Biochemist: What are the two sequences?

Structural biologist: The target is a class I SAM-dependent methyltransferase from Verrucomicrobiae, possibly just one domain: MLKNKVFICDTYHHFELPKNALASLSKALRADGEIILVDFKREEGASSDWIMNHVRAGESVFCREIESAGFEKTASYDILKDNYMVRFRKK

The starting design is a 68-residue minibinder: QDSDWKLRPVESSKIEAVDFGDFIVIVPPSGASKEVLEALKKFLPEDVSSKDLKDLIAFLSARSSRSQ

Folding the sequences together gives this model.
Amino acid sequence: MLKNKVFICDTYHHFELPKNALASLSKALRADGEIILVDFKREEGASSDWIMNHVRAGESVFCREIESAGFEKTASYDILKDNYMVRFRKK
Amino acid sequence: QDSDWKLRPVESSKIEAVDFGDFIVIVPPSGASKEVLEALKKFLPEDVSSKDLKDLIAFLSARSSRSQ
């Protein structure tokens, strides 16, 4: 059964092979399916040492990876102190 | 088709994928922070059935308690 949404919370930065993971998710999603990404904001000089040492990249890099896998960003929400939330739709 | 939606583990000790009918949730075993859970409660009602939303919130809330 194909899925309507994939919700990825605080784990995308752990994806060691994001291209492969995104390809698998794309196959599981309906043609109009969505990814909702929540992950840690990452800025040198502002983010904690833990984030800088454990989160491999910030929002812009991860959004580009997802867009390169055949998704498009449809919304971004700045409603969290230490995280961001972004929606993507399968193209 | 039955395996199309399953995420192949890539270092699964830090990632848990859970099937909630129409959607998949991918979270750490420790769950989500309290702040993220509260934001999801405000945001997700627009996009998710009320039954699936309740199950998702209960699931994430239980795991968030353990990470505190």

Every structure and outcome here is a computed prediction, not a measurement.

Biochemist: What is the site?

Structural biologist: The binder's second strand, around Ile24 and Ile26, pairs with the target strand from Lys5 to Cys9. Its first helix lies near target Ala28, and its second covers target Tyr77, Ile79, Leu80 and Met85.

Biochemist: How does a trial of Pro9→Leu/Asp22→Asn/Phe23→Met fare?

Structural biologist: It is predicted to boost binding and becomes the baseline. Leu9 reaches target Phe15 and Leu25, where proline had no steady contact. Asn22 keeps its backbone pairing but loses the salt bridge to target Arg30, and Met23 still lies against target Lys5. The added hydrophobic packing may help, though no swap is isolated.

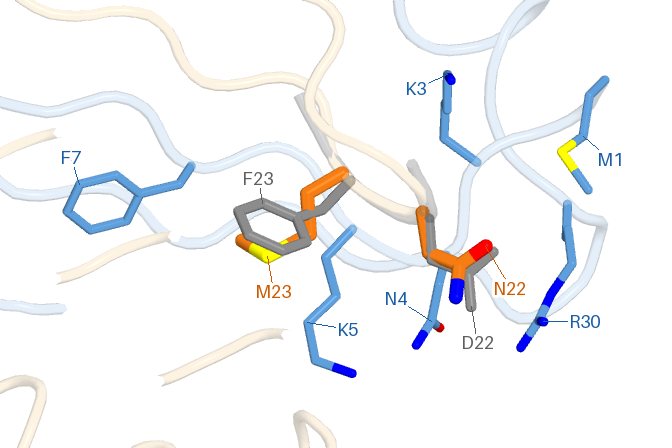
Asp22→Asn/Phe23→Met near target Lys5 and Arg30, with old side chains gray, new ones orange and target residues blue. Here and below, any dashes link polar atoms that lie close in one sampled model; the discussion ignores those that don't recur across predictions.

Biochemist: And Asp2→Pro/Val10→Leu/Met23→Trp/Leu44→Ala?

Structural biologist: These are predicted to boost binding and are carried forward. Trp23 extends from target Lys5 to Val6, Phe7 and Ile36, plausibly because its broad ring covers more nonpolar surface. Ala44 gives up target Ile36, while Pro2 and Leu10 contribute little contact.

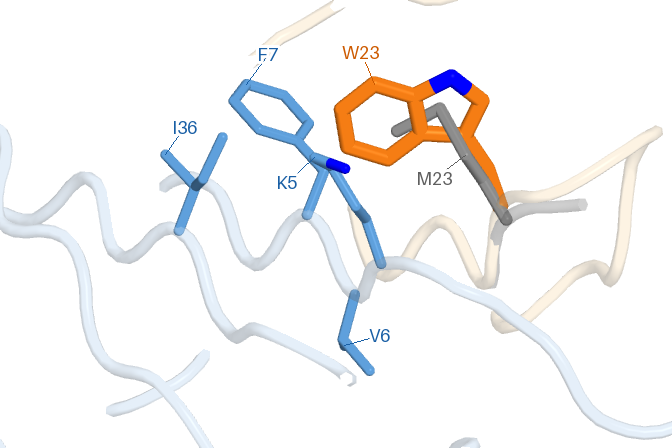
Met23→Trp beside target Lys5, Val6, Phe7 and Ile36.

Biochemist: What about Val36→His/Ala39→Ser/Leu60→Ile?

Structural biologist: Predicted binding diminishes sharply. His36 adds hydrogen bonds to target Asp10 and Asn83, while Ser39 and Ile60 keep their predecessors' partners. Burying polar groups beside target Leu80 may cost more than those bonds repay.

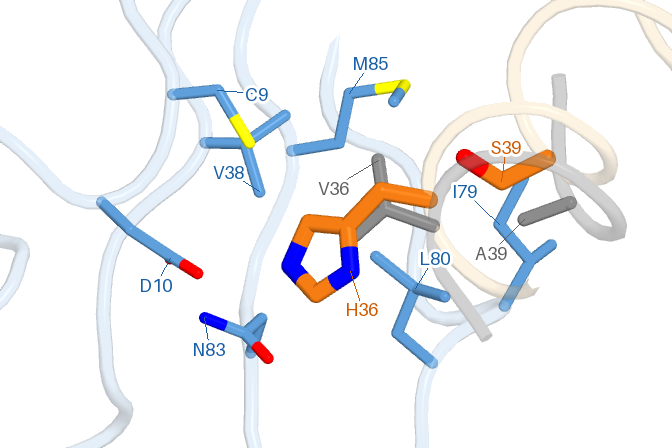
Val36→His/Ala39→Ser near target Asp10, Leu80 and Asn83.

Biochemist: Trp23→Asp/Ile24→Gln?

Structural biologist: The pair is predicted to diminish binding greatly. Asp23 hydrogen-bonds to the target's Lys5 backbone but loses Val6 and Ile36. Gln24 keeps the strand pairing without isoleucine's packing on target Lys3, Val6 and Leu25. Backbone bonds alone appear insufficient.

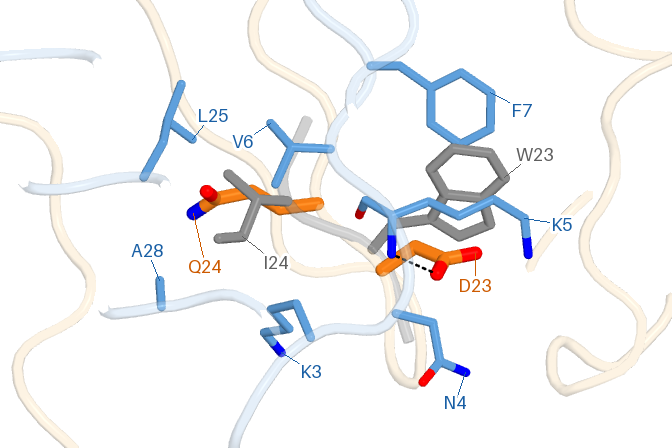
Trp23→Asp/Ile24→Gln along target Lys5, Val6 and Phe7.

Biochemist: Leu9→Gln/Asp19→Gly/Ile24→Val/Pro45→Asp?

Structural biologist: Predicted binding is about unchanged, so the baseline stays. Val24 retains the pairing and target Lys3 and Val6, suggesting a smaller hydrophobe suffices. Gln9 trades target Phe15 for Leu17, Gly19 only grazes target Lys3, and Asp45 has no steady partner.

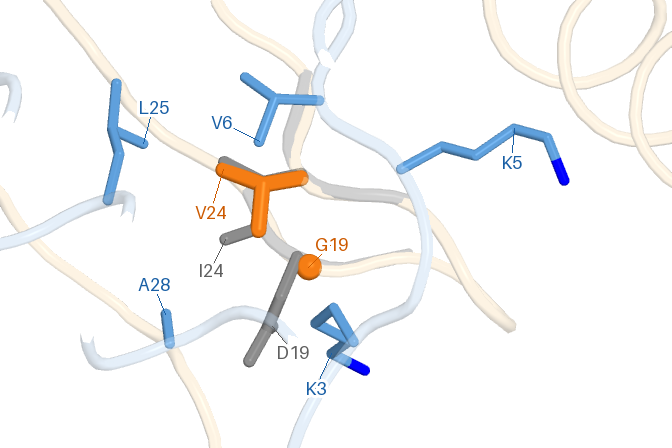
Ile24→Val/Asp19→Gly near target Lys3 and Val6.

Biochemist: Arg8→Lys/Leu9→Ser/Trp23→Phe/Ile24→Pro?

Structural biologist: This set is predicted to diminish binding severely. No reliable binding arrangement emerges, so there are no new contacts to read. Proline lacks the backbone NH that position 24 uses in pairing with the target strand, making it a likely culprit among the four.

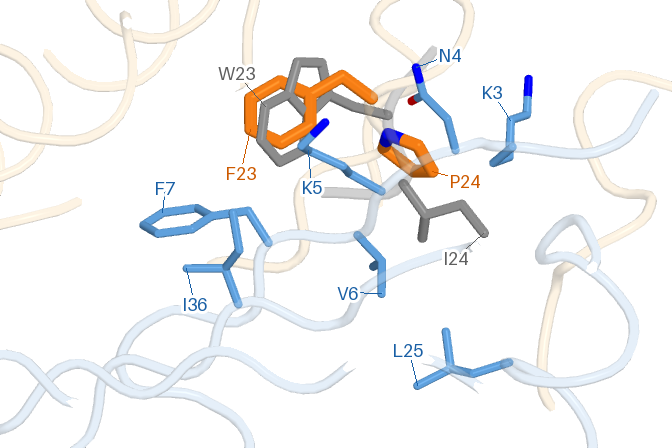
Ile24→Pro/Trp23→Phe with target Lys5, Val6 and Phe7.

Biochemist: Ile15→Glu/Phe20→His/Ile24→Leu/Phe43→Leu?

Structural biologist: These leave predicted binding much the same and are not kept. Leu24 preserves the pairing and target Val6, and Leu43 matches phenylalanine's contacts with target Tyr77, Ile79 and Met85. Glu15 loses target His14, and His20 makes no steady contact.

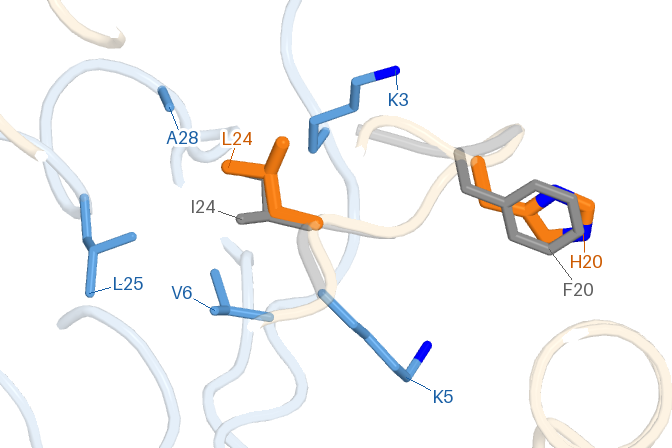
Ile24→Leu/Phe20→His near target Lys3, Val6 and Leu25.

Biochemist: What does Ile26→Val do alone?

Structural biologist: It is predicted to boost binding and joins the baseline. Valine keeps the backbone bonds to target Phe7, Cys9 and Thr11 and the packing on Ile8 and Phe15, but loses Val6 and Leu25. Fewer contacts don't explain the gain; perhaps the smaller branched side chain fits more easily.

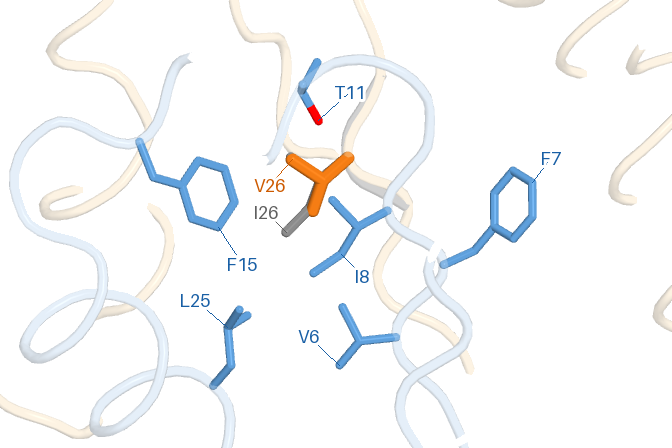
Ile26→Val near target Ile8, Phe15 and Leu25.

Biochemist: Lys14→Asp/Trp23→Phe/Leu56→Phe?

Structural biologist: Together they are predicted to diminish binding. Asp14 still meets target His14, but Phe23 falls short of target Ile36, and Phe56 loses leucine's contact with target Phe7. Thinner coverage of that hydrophobic patch may be responsible.

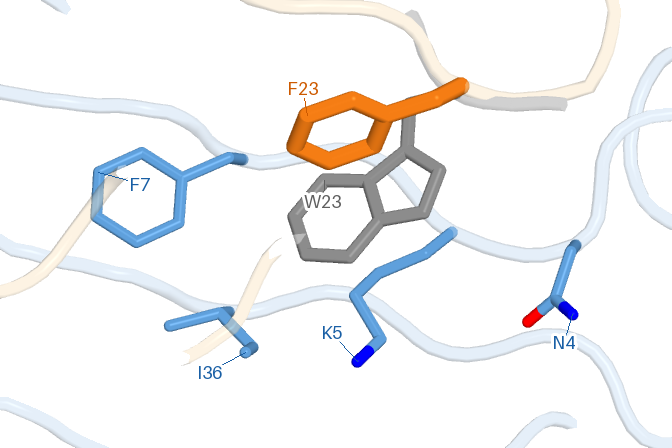
Trp23→Phe beside target Lys5, Phe7 and Ile36.

Biochemist: Leu9→Trp/Glu35→Gly/Ala39→Gly/Leu56→Asp?

Structural biologist: Predicted binding diminishes steeply, and the binder shifts position. Trp9 leaves target Phe15 for Asn20. The glycines surrender most contact with the target's Ile79–Asp82 loop and may loosen their helix. Asp56 exchanges target Phe7 for salt bridges to Lys5 and Arg87, apparently without compensating.

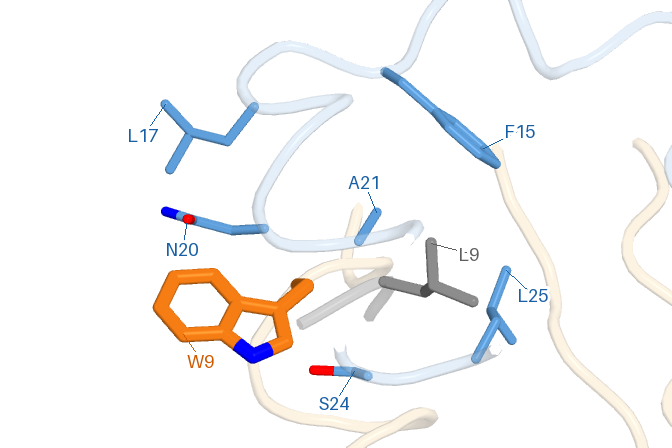
Leu9→Trp near target Phe15 and Asn20.

Biochemist: Pro2→Leu/Asp19→His/Pro28→Thr?

Structural biologist: The trio is predicted to diminish binding. His19 touches target Lys3 without aspartate's salt bridge, and Thr28 only brushes target Thr11, where proline rested on both it and Asp10. Either loss could matter. Position 2 has no steady partner either way.

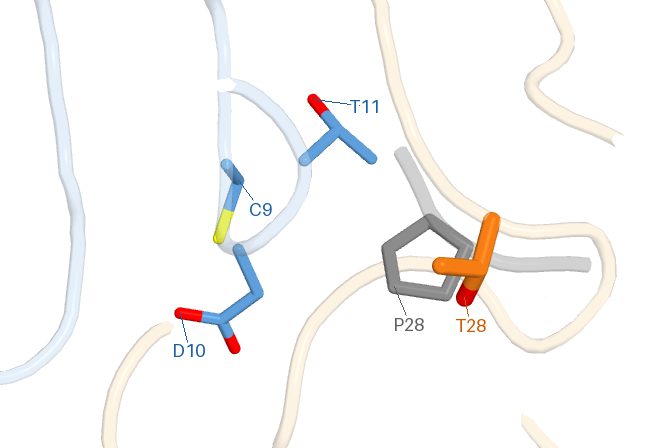
Pro28→Thr beside target Asp10 and Thr11.

Biochemist: Val36→Leu by itself?

Structural biologist: That swap is predicted to diminish binding. Valine touches target Cys9; leucine adds Phe7, Val38 and Leu80, but binder Leu40 loses target Phe7. The extra bulk may disturb neighbouring packing.

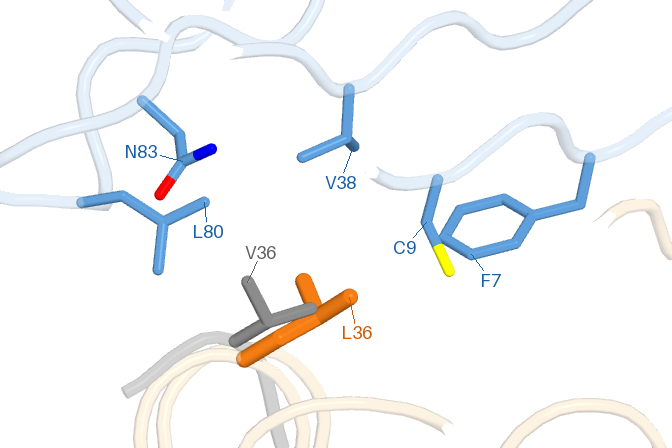
Val36→Leu among target Phe7, Cys9, Val38 and Leu80.

Biochemist: Phe43→Met?

Structural biologist: Predicted binding holds roughly steady, and the baseline stands. Methionine keeps target Tyr77 while losing Ile79 and Met85, so an aromatic ring seems dispensable here.

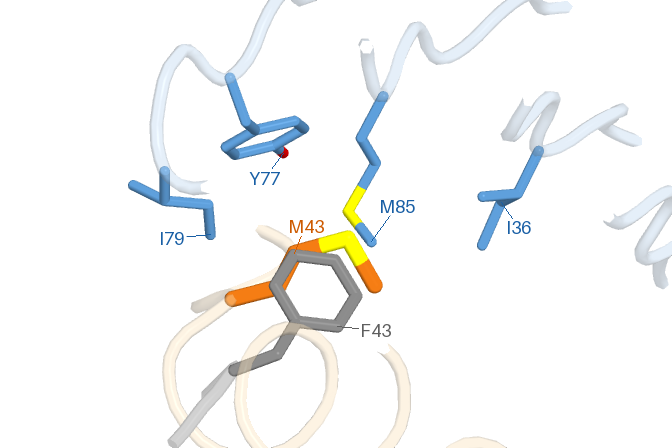
Phe43→Met near target Tyr77, Ile79 and Met85.

Biochemist: Trp23→Asp/Glu35→Phe/Val36→Trp/Leu56→Met?

Structural biologist: This combination is predicted to diminish binding heavily. Asp23 abandons target Phe7 and Ile36, Phe35 forfeits hydrogen bonds to the backbone of target Lys81 and Asp82, and Trp36 adds bulk against target Val38. Met56 retains target Phe7. The first three could all contribute.

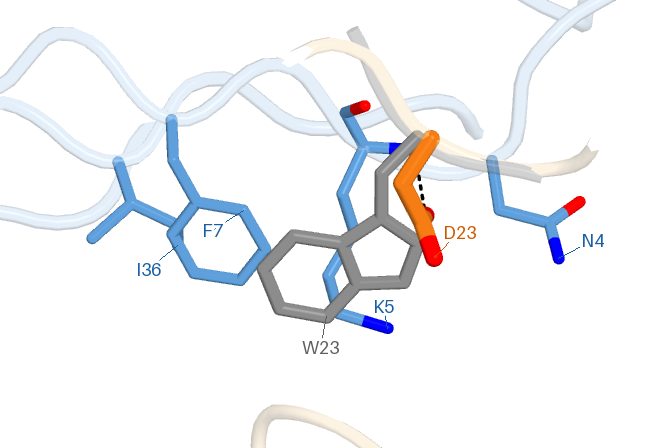
Trp23→Asp near target Lys5, Phe7 and Ile36.

Biochemist: Ala39→Arg/Asp47→Leu?

Structural biologist: They are predicted to diminish binding. Arg39 adds a hydrogen bond to the target's Ile79 backbone. Leu47 loses the salt bridge to target Arg87 and settles on Tyr77 and Met85, which binder Phe43 no longer touches. A charge pair seems sacrificed for packing that already existed.

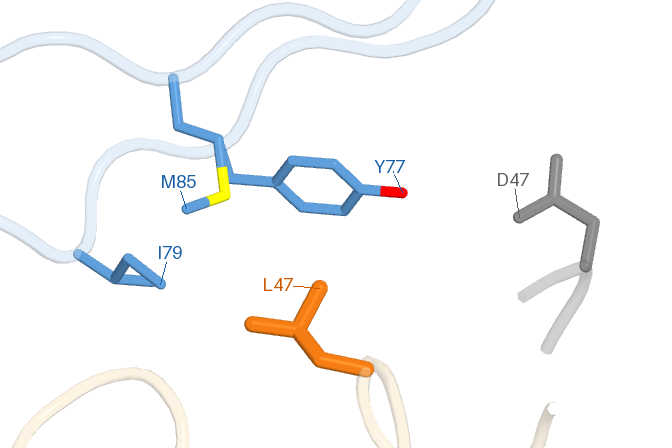
Asp47→Leu near target Tyr77 and Met85, with the old binder laid onto the new pose.

Biochemist: Pro2→Leu/Trp23→Gln?

Structural biologist: Here predicted binding diminishes. Leu2 just grazes target Met1. Gln23 loses target Phe7 and Ile36 and scarcely meets Lys5, again suggesting that this surface prefers a large ring.

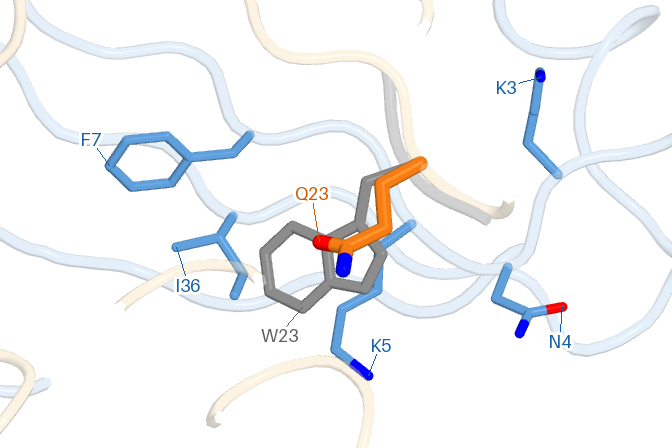
Trp23→Gln near target Lys5, Phe7 and Ile36.

Biochemist: Leu9→Tyr/Lys14→Ile?

Structural biologist: These two are predicted to diminish binding. Tyr9 leaves target Phe15 and only skims Leu17, while Ile14 loses target His14. An aromatic ring may fit poorly at 9, though the two effects cannot be separated.

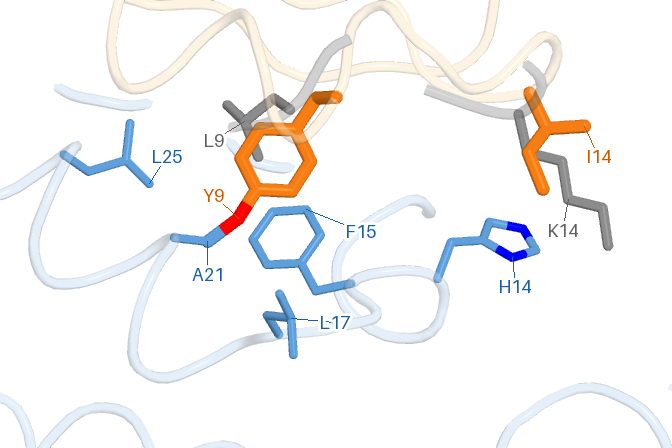
Leu9→Tyr/Lys14→Ile near target His14, Phe15 and Leu17.

Biochemist: Gln1→Ser/Phe43→Leu?

Structural biologist: The pair is predicted to boost binding and becomes the baseline. Position 1 has no steady contact before or after, and Leu43 keeps target Tyr77 and Met85 but loses Ile79. Binder Ser12 gains hydrogen bonds to the backbone of target Glu16 and Leu17. The cause is unclear, since Leu43 also appeared in a neutral trial.

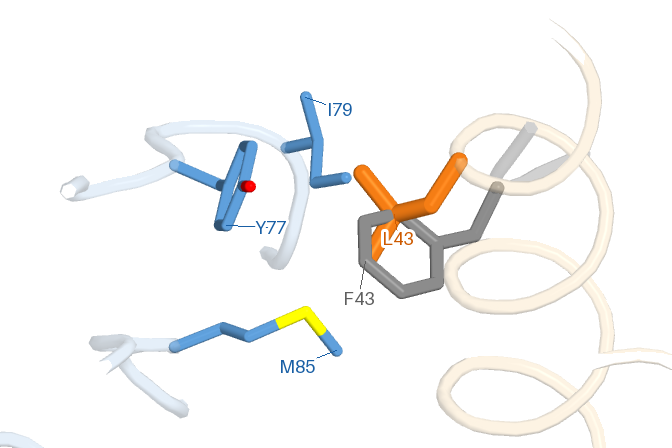
Phe43→Leu beside target Tyr77, Ile79 and Met85.

Biochemist: Trp5→Asp/Val36→Leu?

Structural biologist: The prediction is diminished binding. Asp5 loses tryptophan's packing on target Ser24 and Ala28, and Leu36 again spreads onto target Phe7 and Leu80. Leu36 was unfavorable alone, so the cost of Asp5 is uncertain.

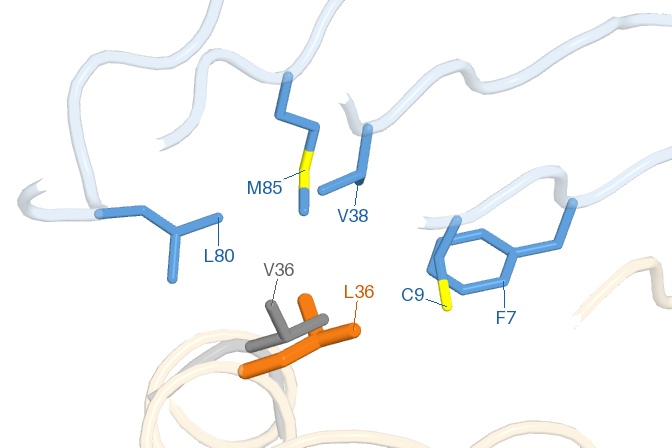
Val36→Leu near target Phe7, Cys9 and Leu80.

Biochemist: Which design is best overall?

Structural biologist: It is the baseline carrying Gln1→Ser/Asp2→Pro/Pro9→Leu/Val10→Leu/Asp22→Asn/Phe23→Trp/Ile26→Val/Phe43→Leu/Leu44→Ala. It is predicted to bind far better than the start, with a confidently modelled interface: SPSDWKLRLLESSKIEAVDFGNWIVVVPPSGASKEVLEALKKLAPEDVSSKDLKDLIAFLSARSSRSQ

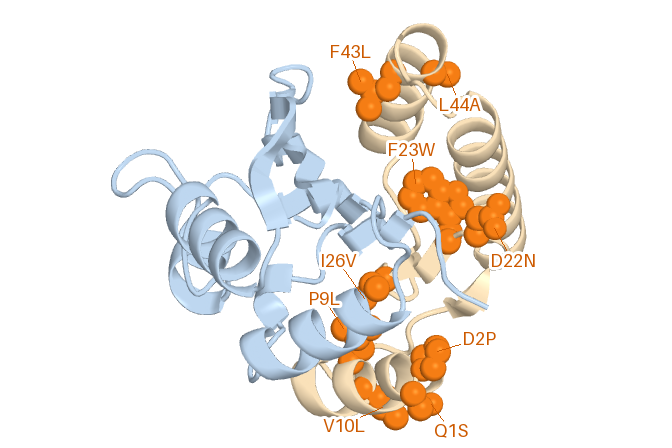
The whole final complex, target pale blue and binder pale orange, with side chains that differ from the start as orange spheres.

Biochemist: So what does this target want?

Structural biologist: The predictions favor a binder strand paired through positions 22, 24 and 26 with target Asn4 to Cys9. They favor tryptophan at 23 over target Phe7 and Ile36, an aliphatic residue at 24, and valine over isoleucine at 26.

Around that strand, they favor compact Val36 and Ala39, leucine at 56 against target Phe7, and a hydrophobe at 43 against target Tyr77. Leucine suits position 9, although glutamine was tolerated in one combination. The best design also keeps Asp19 and Asp47 paired with target Lys3 and Arg87, and Glu35 bonded to the target's Lys81 backbone.

They disfavor polar residues at 23, proline or glutamine at 24, large rings at 9 and extra bulk at 36. Most of that evidence comes from combined swaps; the single swaps at 26 and 36 suggest that fit matters more than touching additional residues.